# An antibody Fv against the gluconate operon repressor

The target is the GntR-type helix-turn-helix domain of the gluconate operon transcriptional repressor from Bacillus licheniformis.

Target sequence: ASTGVRVACELRMRIISGLIESGTILSENKLAAEFSVSRSPIREALKILASEKIIRLERMGAVVIGL

Starting Fv: VH: QVQLVQSGAEVKKPGSSVKVSCKASGYTFTDYYMHWVRQAPGQGLEWMGEIDPEDGYTDYNQRFKGRVTITADESTSTAYMELSSLRSEDTAVYYCARALGEDTPNPGIWGQGTLVTVSS VL: DIVMTQTPLSLSVTPGQPASISCRSSQSLLNGFGENMLHWYLQKPGQSPQLLIYEASNRASGVPDRFSGSGSGTDFTLKISRVEAEDVGVYYCMQSRQTPRTFGQGTKLEIK

In silico complex, binder last:
């Protein structure tokens, strides 16, 4: 799977399990640092999660909506 | 055929600035981070910073305290590193290095290096 | 900053014999996927550095299989199963787990 898909899967799991709560702000730069990847796959991951309505996109990251 | 070709050697006086260029070819310039790494004579490697050429986002080694500026010009596929307020300890070979992959930021392909000598 | 410590700083090896270089980091280099963000570079005399091993154990393109990397977390090793004359130079470990990216001090390999 692409790096962006891998990041999306990991974040989805954390949101579903409650490790990341609704209303949490996800920073693009902090996520890139956590996964030790460039910013491009982070943006891809956030777009995937937004299309699933799990997050809402923001200028430099996202806000968690949840399920 | 990925190539990074750097500008030529420079001799500078303390207190001045230097701007080293790194011309990229053989790949899509904006798809890969570019790093700058220096090496003082007889010494190890020191990471100076990196840039995402897609939007100009930079991250710098704080030990340079704002003396380093890294830029990228998409139209010429060229990255630049400018170091200001030069000191004798800034004498070094300066390398540009492209990230190994689009998603993996570690240096993979290196330029030939540019010697900058700072002396009065 | 993550401090990278290499040992030994210098080694002298008879051709055909093995060599081993250690790299220890001050913090874990595991990323959010559980991958080790530790890389090895070789700088041959008069040349730019070149990537040998990425993510602890993967050989870069064109690197002979006598080079291998191992380790996880904070302790890593580069091994050369049989040293050849072309292997002389300075070996550096480097972490990309976080910025600033940091290198070990280097290990100079010589033929005796």
């Amino acid at each position: 799977a692409s790096t962006g898909v891998r990041v999306a899967c990991e974040l989805r799991m954390r949101i579903i399990s409650g490790l990341i709560e609704s209303g949490t702000i996800l920073s693009e730069n902090k996520l890139a640092a956590e996964f030790s990847v460039s910013r491009s796959p982070i943006r891809e991951a956030l777009k995937i999660l937004a299309s699933e309505k799990i997050i809402r996109l923001e200028r430099m990251g996202a806000v968690v909506i949840g399920l | 055929q990925v190539q990074l070709v750097q500008s030529g050697a420079e001799v500078k006086k303390p207190g001045s600035s230097v701007k080293v260029s790194c011309k990229a070819s053989g790949y899509t310039f904006t798809d890969y981070y570019m790093h700058w790494v220096r090496q003082a004579p007889g010494q190890g490697l020191e990471w100076m910073g990196e840039i995402d050429p897609e939007d100009g986002y930079t991250d710098y080694n704080q030990r340079f305290k704002g003396r380093v500026t890294i830029t990228a010009d998409e139209s010429t596929s060229t990255a630049y590193m400018e170091l200001s307020s030069l000191r004798s300890e800034d004498t070094a070979v300066y390398y540009c290095a492209r990230a190994l992959g689009e998603d993996t930021p570690n240096p993979g392909i290196w330029g030939q290096g540019t010697l900058v000598t700072v002396s009065s | 900053d993550i401090v990278m410590t290499q040992t030994p700083l210098s080694l002298s090896v008879t051709p055909g014999q093995p060599a081993s270089i250690s790299c220890r980091s001050s913090q874990s280099l595991l990323n959010g996927f559980g991958e080790n963000m530790l890389h090895w570079y070789l700088q041959k005399p008069g040349q730019s550095p070149q990537l040998l091993i990425y993510e602890a154990s993967n050989r870069a393109s064109g690197v002979p299989d006598r080079f291998s990397g191992s380790g996880s977390g904070t302790d890593f090793t580069l091994k050369i199963s049989r040293v050849e004359a072309e292997d002389v130079g300075v070996y550096y470990c480097m972490q990309s787990r976080q910025t600033p990216r940091t290198f070990g001090q280097g290990t100079k390999l010589e033929i005796k």

All structures and effects on binding described here are computed, not measured.

## CDR-H2 and the hydrophobic contacts

The first variant is H:Y57W (H: and L: mark the binder's heavy and light chains, each numbered sequentially; target residues have no prefix). The tyrosine, in CDR-H2, lies against N29 and R39. It would seem that tryptophan leaves predicted affinity slightly higher, and this variant becomes the parent. The indole keeps R39 but loses N29, and L:R97 comes away from E34. A broader ring may cover the arginine better, though the contacts show no obvious gain.

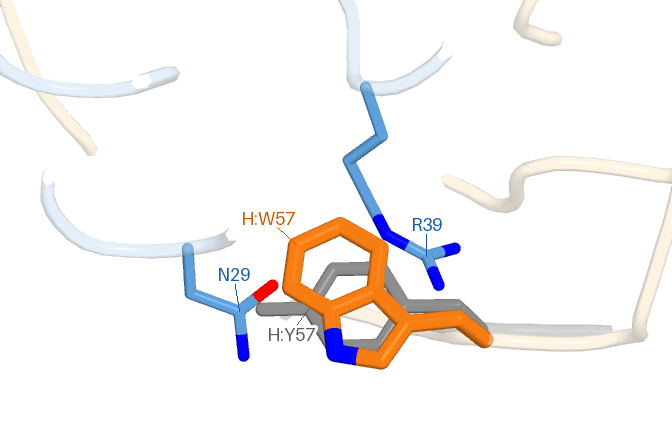
H:Y57W beside N29 and R39, with the old side chain gray, the new one orange and target residues blue. Here and below, any dashes link polar atoms that lie close in one sampled model; the text goes by what most predictions agree on, which may be fewer bonds.

The next variant combines the reversion H:W57Y with H:T104S and H:P105V in CDR-H3 and L:F33L in CDR-L1. In the parent, H:W57 touches R39, H:T104 has no steady partner, H:P105 rests on S36 and V37, and L:F33 sits against R6, V7 and F35. As a result of these mutations, predicted affinity increases, and all four are carried forward.

H:Y57 recovers N29, H:S104 grazes S38, H:V105 adds S38 to the proline's contacts, and L:L33 adds E10 to the phenylalanine's. Elsewhere, H:D52 settles against R39, H:D55 forms a salt bridge with R43 and L:R97 gains a hydrogen bond to S36, while L:N31 loses touch with S36. The two aliphatic side chains may fit this surface better than the rings they replace, but no single mutation can take the credit.

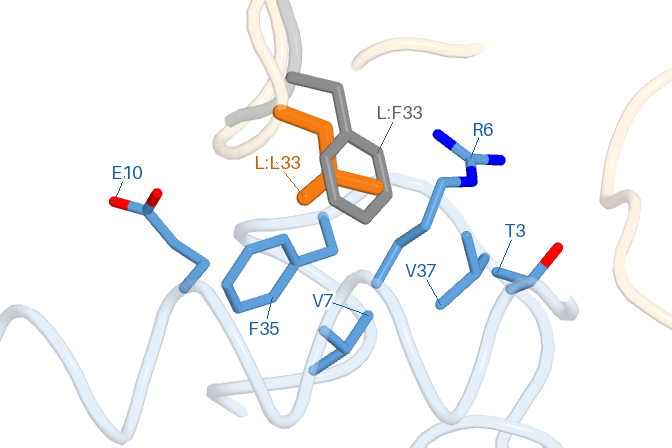
L:F33L among T3, R6, V7, E10, F35 and V37.

## The light chain around E34, F35 and S36

Consider L:Q98G, which removes a CDR-L3 side chain with no lasting target contact. Relative to the parent, modelled affinity is neither raised nor lowered, so the glutamine stays. Glycine finds no partner either. R43 trades H:D55 for H:E54, and packing loosens between H:D103 and T3 and between L:L33 and E10, apparently at little net cost.

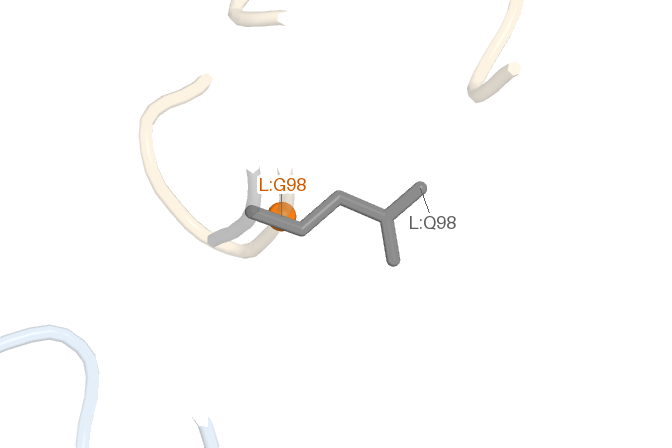
L:Q98G, with no target residue near enough to draw.

In the same loop, L:S96K replaces a serine that only brushes S36. Seemingly, this variant's predicted affinity is lower than the parent's, and it is dropped. Lysine makes no more of S36 than serine does, and H:V105 loses its contact there. A long, charged side chain may be hard to accommodate here without an acidic partner.

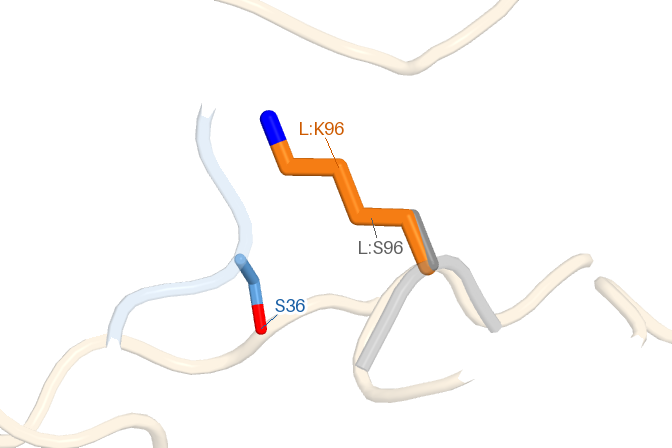
L:S96K next to S36.

H:Y57D, L:G32S, L:L33Y and L:R97K come together. In the parent, H:Y57 touches N29 and R39, L:G32 bonds backbone to backbone with E34, and L:L33 meets R6, V7, E10 and F35. L:R97 hydrogen-bonds to the A33 backbone and holds S36 through both side chain and main chain. It would seem that the combination leaves computed affinity far lower, and the parent stands.

H:D57 loses N29, L:Y33 loses V7 and E10, and L:K97 keeps only its main-chain bond, although L:S32 bonds to E34 and touches F35. The contacts of H:D55 with R43, H:V105 with S36 and L:N31 with F35 also go. The penalty plausibly reflects several patches loosening at once and cannot be assigned to one mutation.

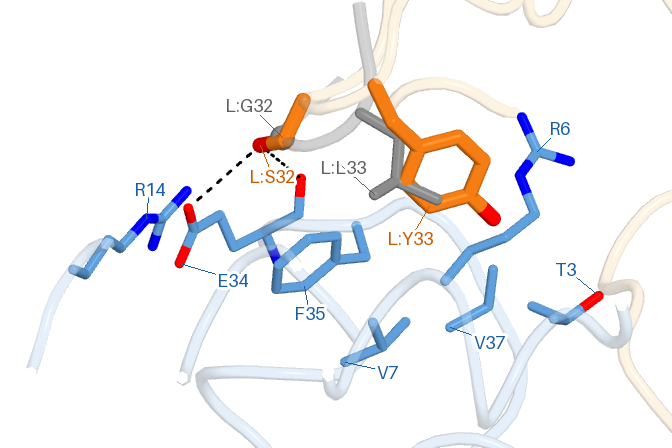
L:L33Y and L:G32S with T3, R6, V7, R14, E34, F35 and V37.

L:S96T returns to the serine at the fringe of S36. With this mutation, predicted affinity holds, and the parent is unchanged. Threonine also just skims S36, while H:V105 loses S36, H:D55 loses R43 and L:L33 loses E10. Since the H:V105 contact goes here without penalty, lysine's size or charge is the likelier explanation for its cost.

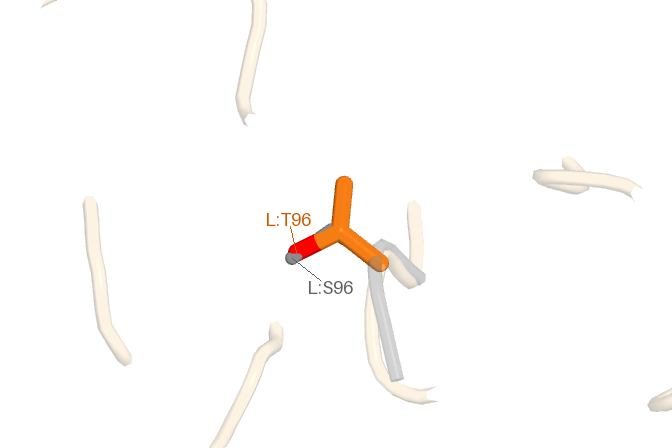
L:S96T, with no target residue within drawing range.

Now take L:G32S alone, at the glycine whose backbone pairs with that of E34. Modelled affinity is about level with the parent's, and glycine is retained. Serine exchanges the backbone pairing for a side-chain bond to E34 and leans on E34 and F35. Its neighbour L:L33 gains a main-chain bond to R6 but leaves V7 and E10. This looks like an even trade, and it suggests that L:G32S by itself does not account for the earlier large drop.

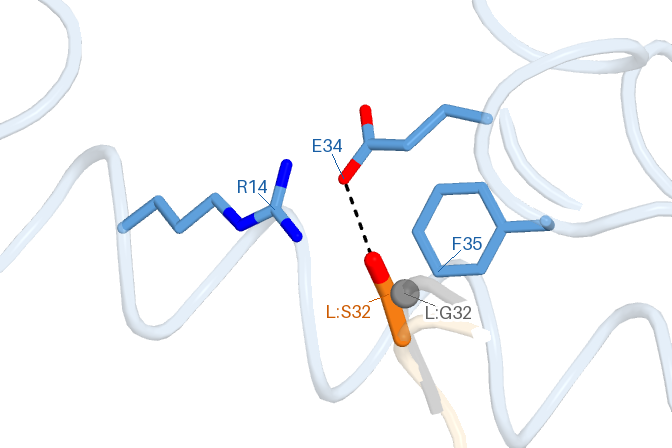
L:G32S near R14, E34 and F35.

L:N31S shortens a CDR-L1 asparagine that lies against F35 and hydrogen-bonds to its backbone. This variant's predicted affinity appears slightly higher, and it becomes the parent. Serine still touches F35 but gives up the hydrogen bond, and the contacts of H:V105 with S36 and L:L33 with E10 lapse. These losses do not explain a gain; perhaps the smaller residue lets the loop sit more easily.

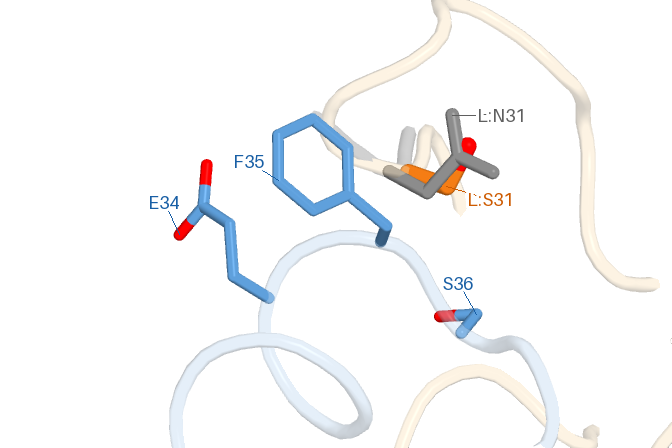
L:N31S alongside E34, F35 and S36.

L:R97A truncates the arginine that bonds to S36 and the A33 backbone. It would seem that alanine leaves predicted affinity where it was, so the parent keeps arginine. Both side-chain hydrogen bonds disappear, while the main-chain bond to S36 survives. Those side-chain bonds may barely repay the cost of ordering and desolvating a flexible arginine.

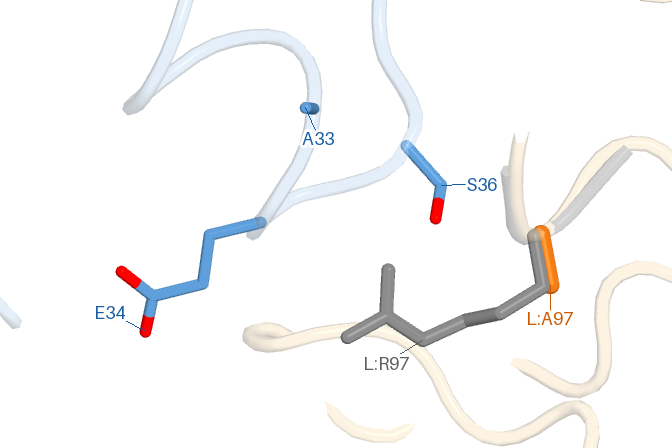
L:R97A with A33, E34 and S36.

## The flanks near R6, N29 and E34

L:E35I puts a hydrophobic residue in place of the CDR-L1 glutamate that forms a salt bridge with R6. After this mutation, computed affinity holds, and it is not carried forward. Isoleucine hardly reaches R6, so the bridge seems to add little, as is common for ion pairs that compete with water.

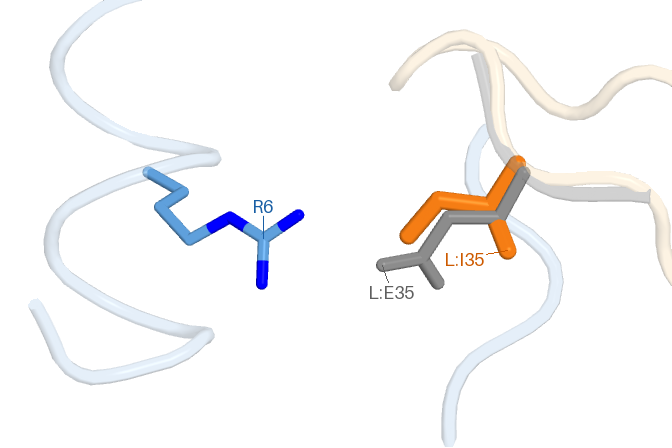
L:E35I opposite R6.

Consider H:Y57N, back at the tyrosine that touches N29 and R39. Predicted affinity is neither raised nor lowered relative to the parent, which stays. Asparagine keeps only R39, and L:S31 slips off F35. Tryptophan also gives up N29 without penalty, so that contact looks dispensable, and an aromatic ring seems optional here.

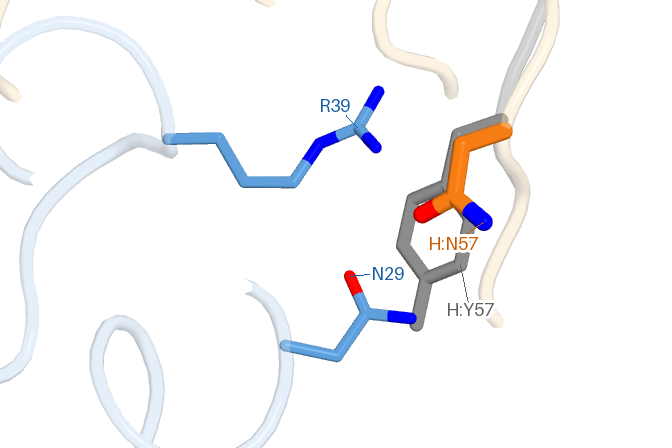
H:Y57N beside N29 and R39.

L:G32V adds a branched side chain at the glycine that pairs with the E34 backbone. Seemingly, modelled affinity is the same as the parent's, and glycine again remains. Valine reaches E10, E34 and F35, but the backbone bond is lost, as are the contacts of L:S31 with F35, L:L33 with V7 and L:R97 with A33. As with serine, new packing appears to be paid for by disturbing the neighbours.

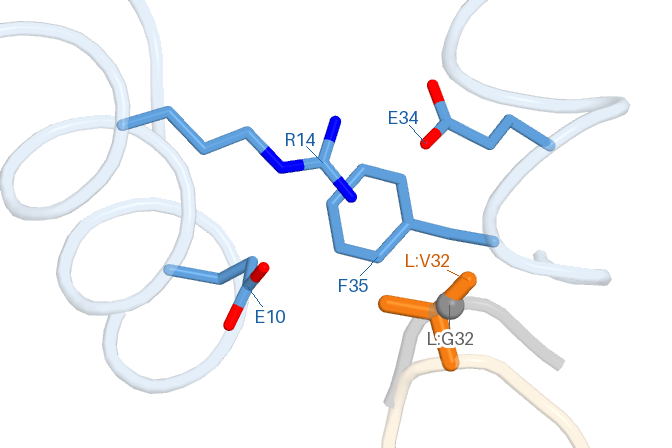
L:G32V among E10, R14, E34 and F35.

## CDR-H3, CDR-L1 and the S36 to S38 loop

H:D103T alters a CDR-H3 aspartate that hydrogen-bonds to T3, rests against T3 and P41, and pairs its backbone with that of S38. It would seem that threonine leaves predicted affinity unchanged, and the parent stands. Only the hydrogen bond to T3 is lost, which suggests that neither this bond nor the negative charge is essential.

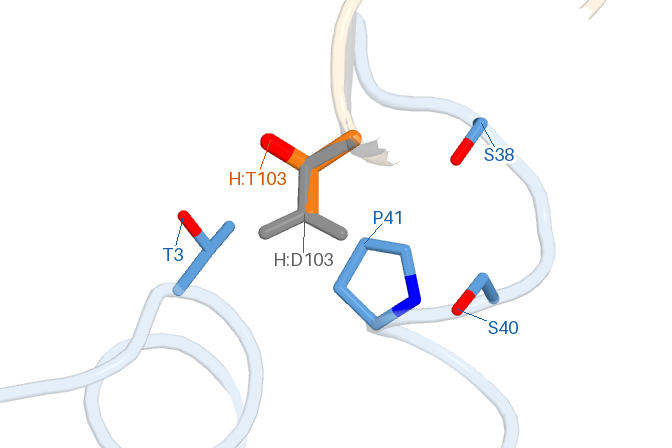
H:D103T with T3, S38, S40 and P41.

Next door, H:S104Y enlarges a serine that makes only glancing contact with S38. With tyrosine in place, expected affinity holds, and serine is kept. The ring engages S38 no more closely, although L:R97 picks up a salt bridge to E34. This side chain probably points away from the target, where there is room to spare.

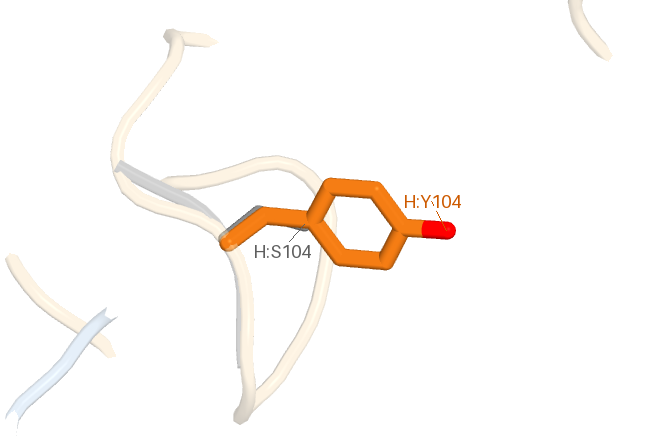
H:S104Y, with no target residue close enough to show.

Consider L:M37H, at a CDR-L1 methionine lying against S36. Computed affinity is neither higher nor lower than the parent's, so methionine stays. Histidine preserves the S36 contact, and the E34 backbone gains a hydrogen bond from L:R97 while losing the one with L:G32. Either side chain seems able to cover S36.

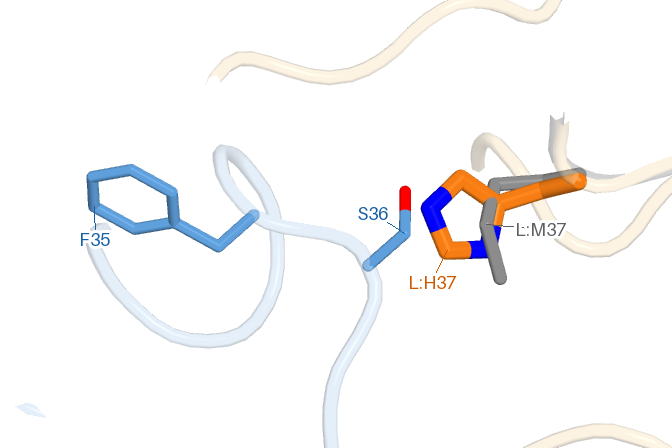
L:M37H near F35 and S36.

H:D103W brings an indole to the aspartate position that meets T3, P41 and the S38 backbone. Seemingly, this variant's predicted affinity is lower than the parent's, and it is set aside. Tryptophan keeps the packing and the backbone pairing but loses the hydrogen bond to T3. Threonine has the same contacts at no cost, so they do not explain the drop; excess bulk between T3 and P41 is a reasonable guess.

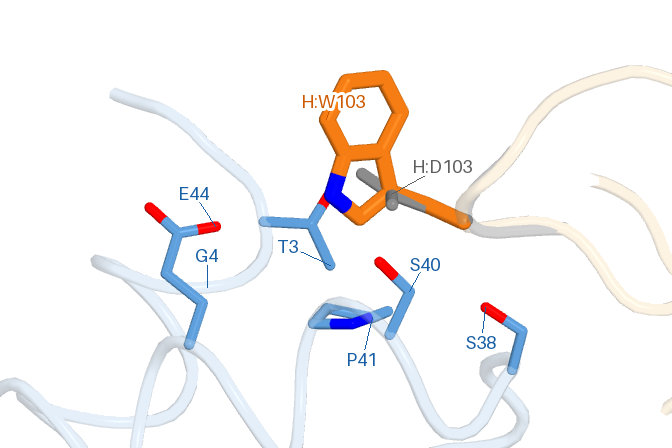
H:D103W among T3, G4, S38, S40, P41 and E44.

## The whole interface

The best design is the parent established by L:N31S. It differs from the start by H:T104S, H:P105V, L:N31S and L:F33L, its predicted affinity is far higher, and its interface is modelled with confidence.

Final Fv: VH: QVQLVQSGAEVKKPGSSVKVSCKASGYTFTDYYMHWVRQAPGQGLEWMGEIDPEDGYTDYNQRFKGRVTITADESTSTAYMELSSLRSEDTAVYYCARALGEDSVNPGIWGQGTLVTVSS VL: DIVMTQTPLSLSVTPGQPASISCRSSQSLLSGLGENMLHWYLQKPGQSPQLLIYEASNRASGVPDRFSGSGSGTDFTLKISRVEAEDVGVYYCMQSRQTPRTFGQGTKLEIK

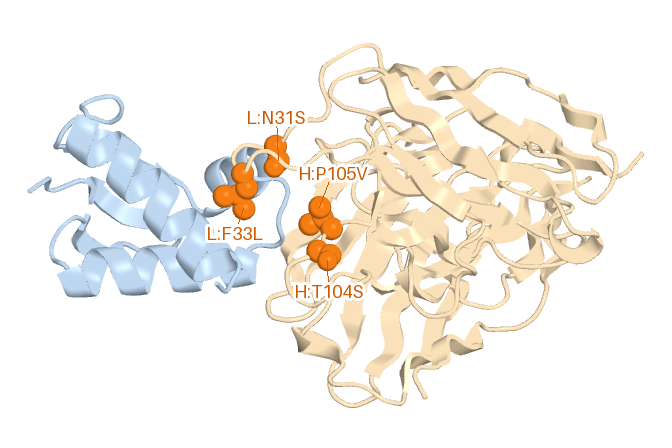
The final complex, with the target pale blue, the binder pale orange and the side chains that differ from the start as orange spheres.

The predictions favor a binder that grips the target from E34 to R39, largely through hydrogen bonds involving backbone: L:G32 to E34, L:R97 to S36, H:E102 and H:D103 to S38, and H:Y33 to R39. The acidic H:D52 and H:D55 meet R39, with H:D55 also reaching R43. These two, H:Y33 and H:E102 are never mutated, so their importance is inferred from structure alone.

Around this core, the models favor moderate aliphatic side chains, with H:V105 against V37 and S38 and L:L33 against R6, V7 and F35, though their benefit is seen only within a combined change. Serine is slightly preferred to asparagine at L:31. Positions H:57, H:104, L:32, L:35, L:37, L:97 and L:98 tolerate the single mutations tried, with only tryptophan at H:57 offering a slight gain.

Compact residues are favored at L:96 (serine or threonine) and H:103 (aspartate or threonine). The predictions argue against lysine at the former, tryptophan at the latter, and the combination of H:Y57D, L:G32S, L:L33Y and L:R97K, which sheds contacts on both chains at once.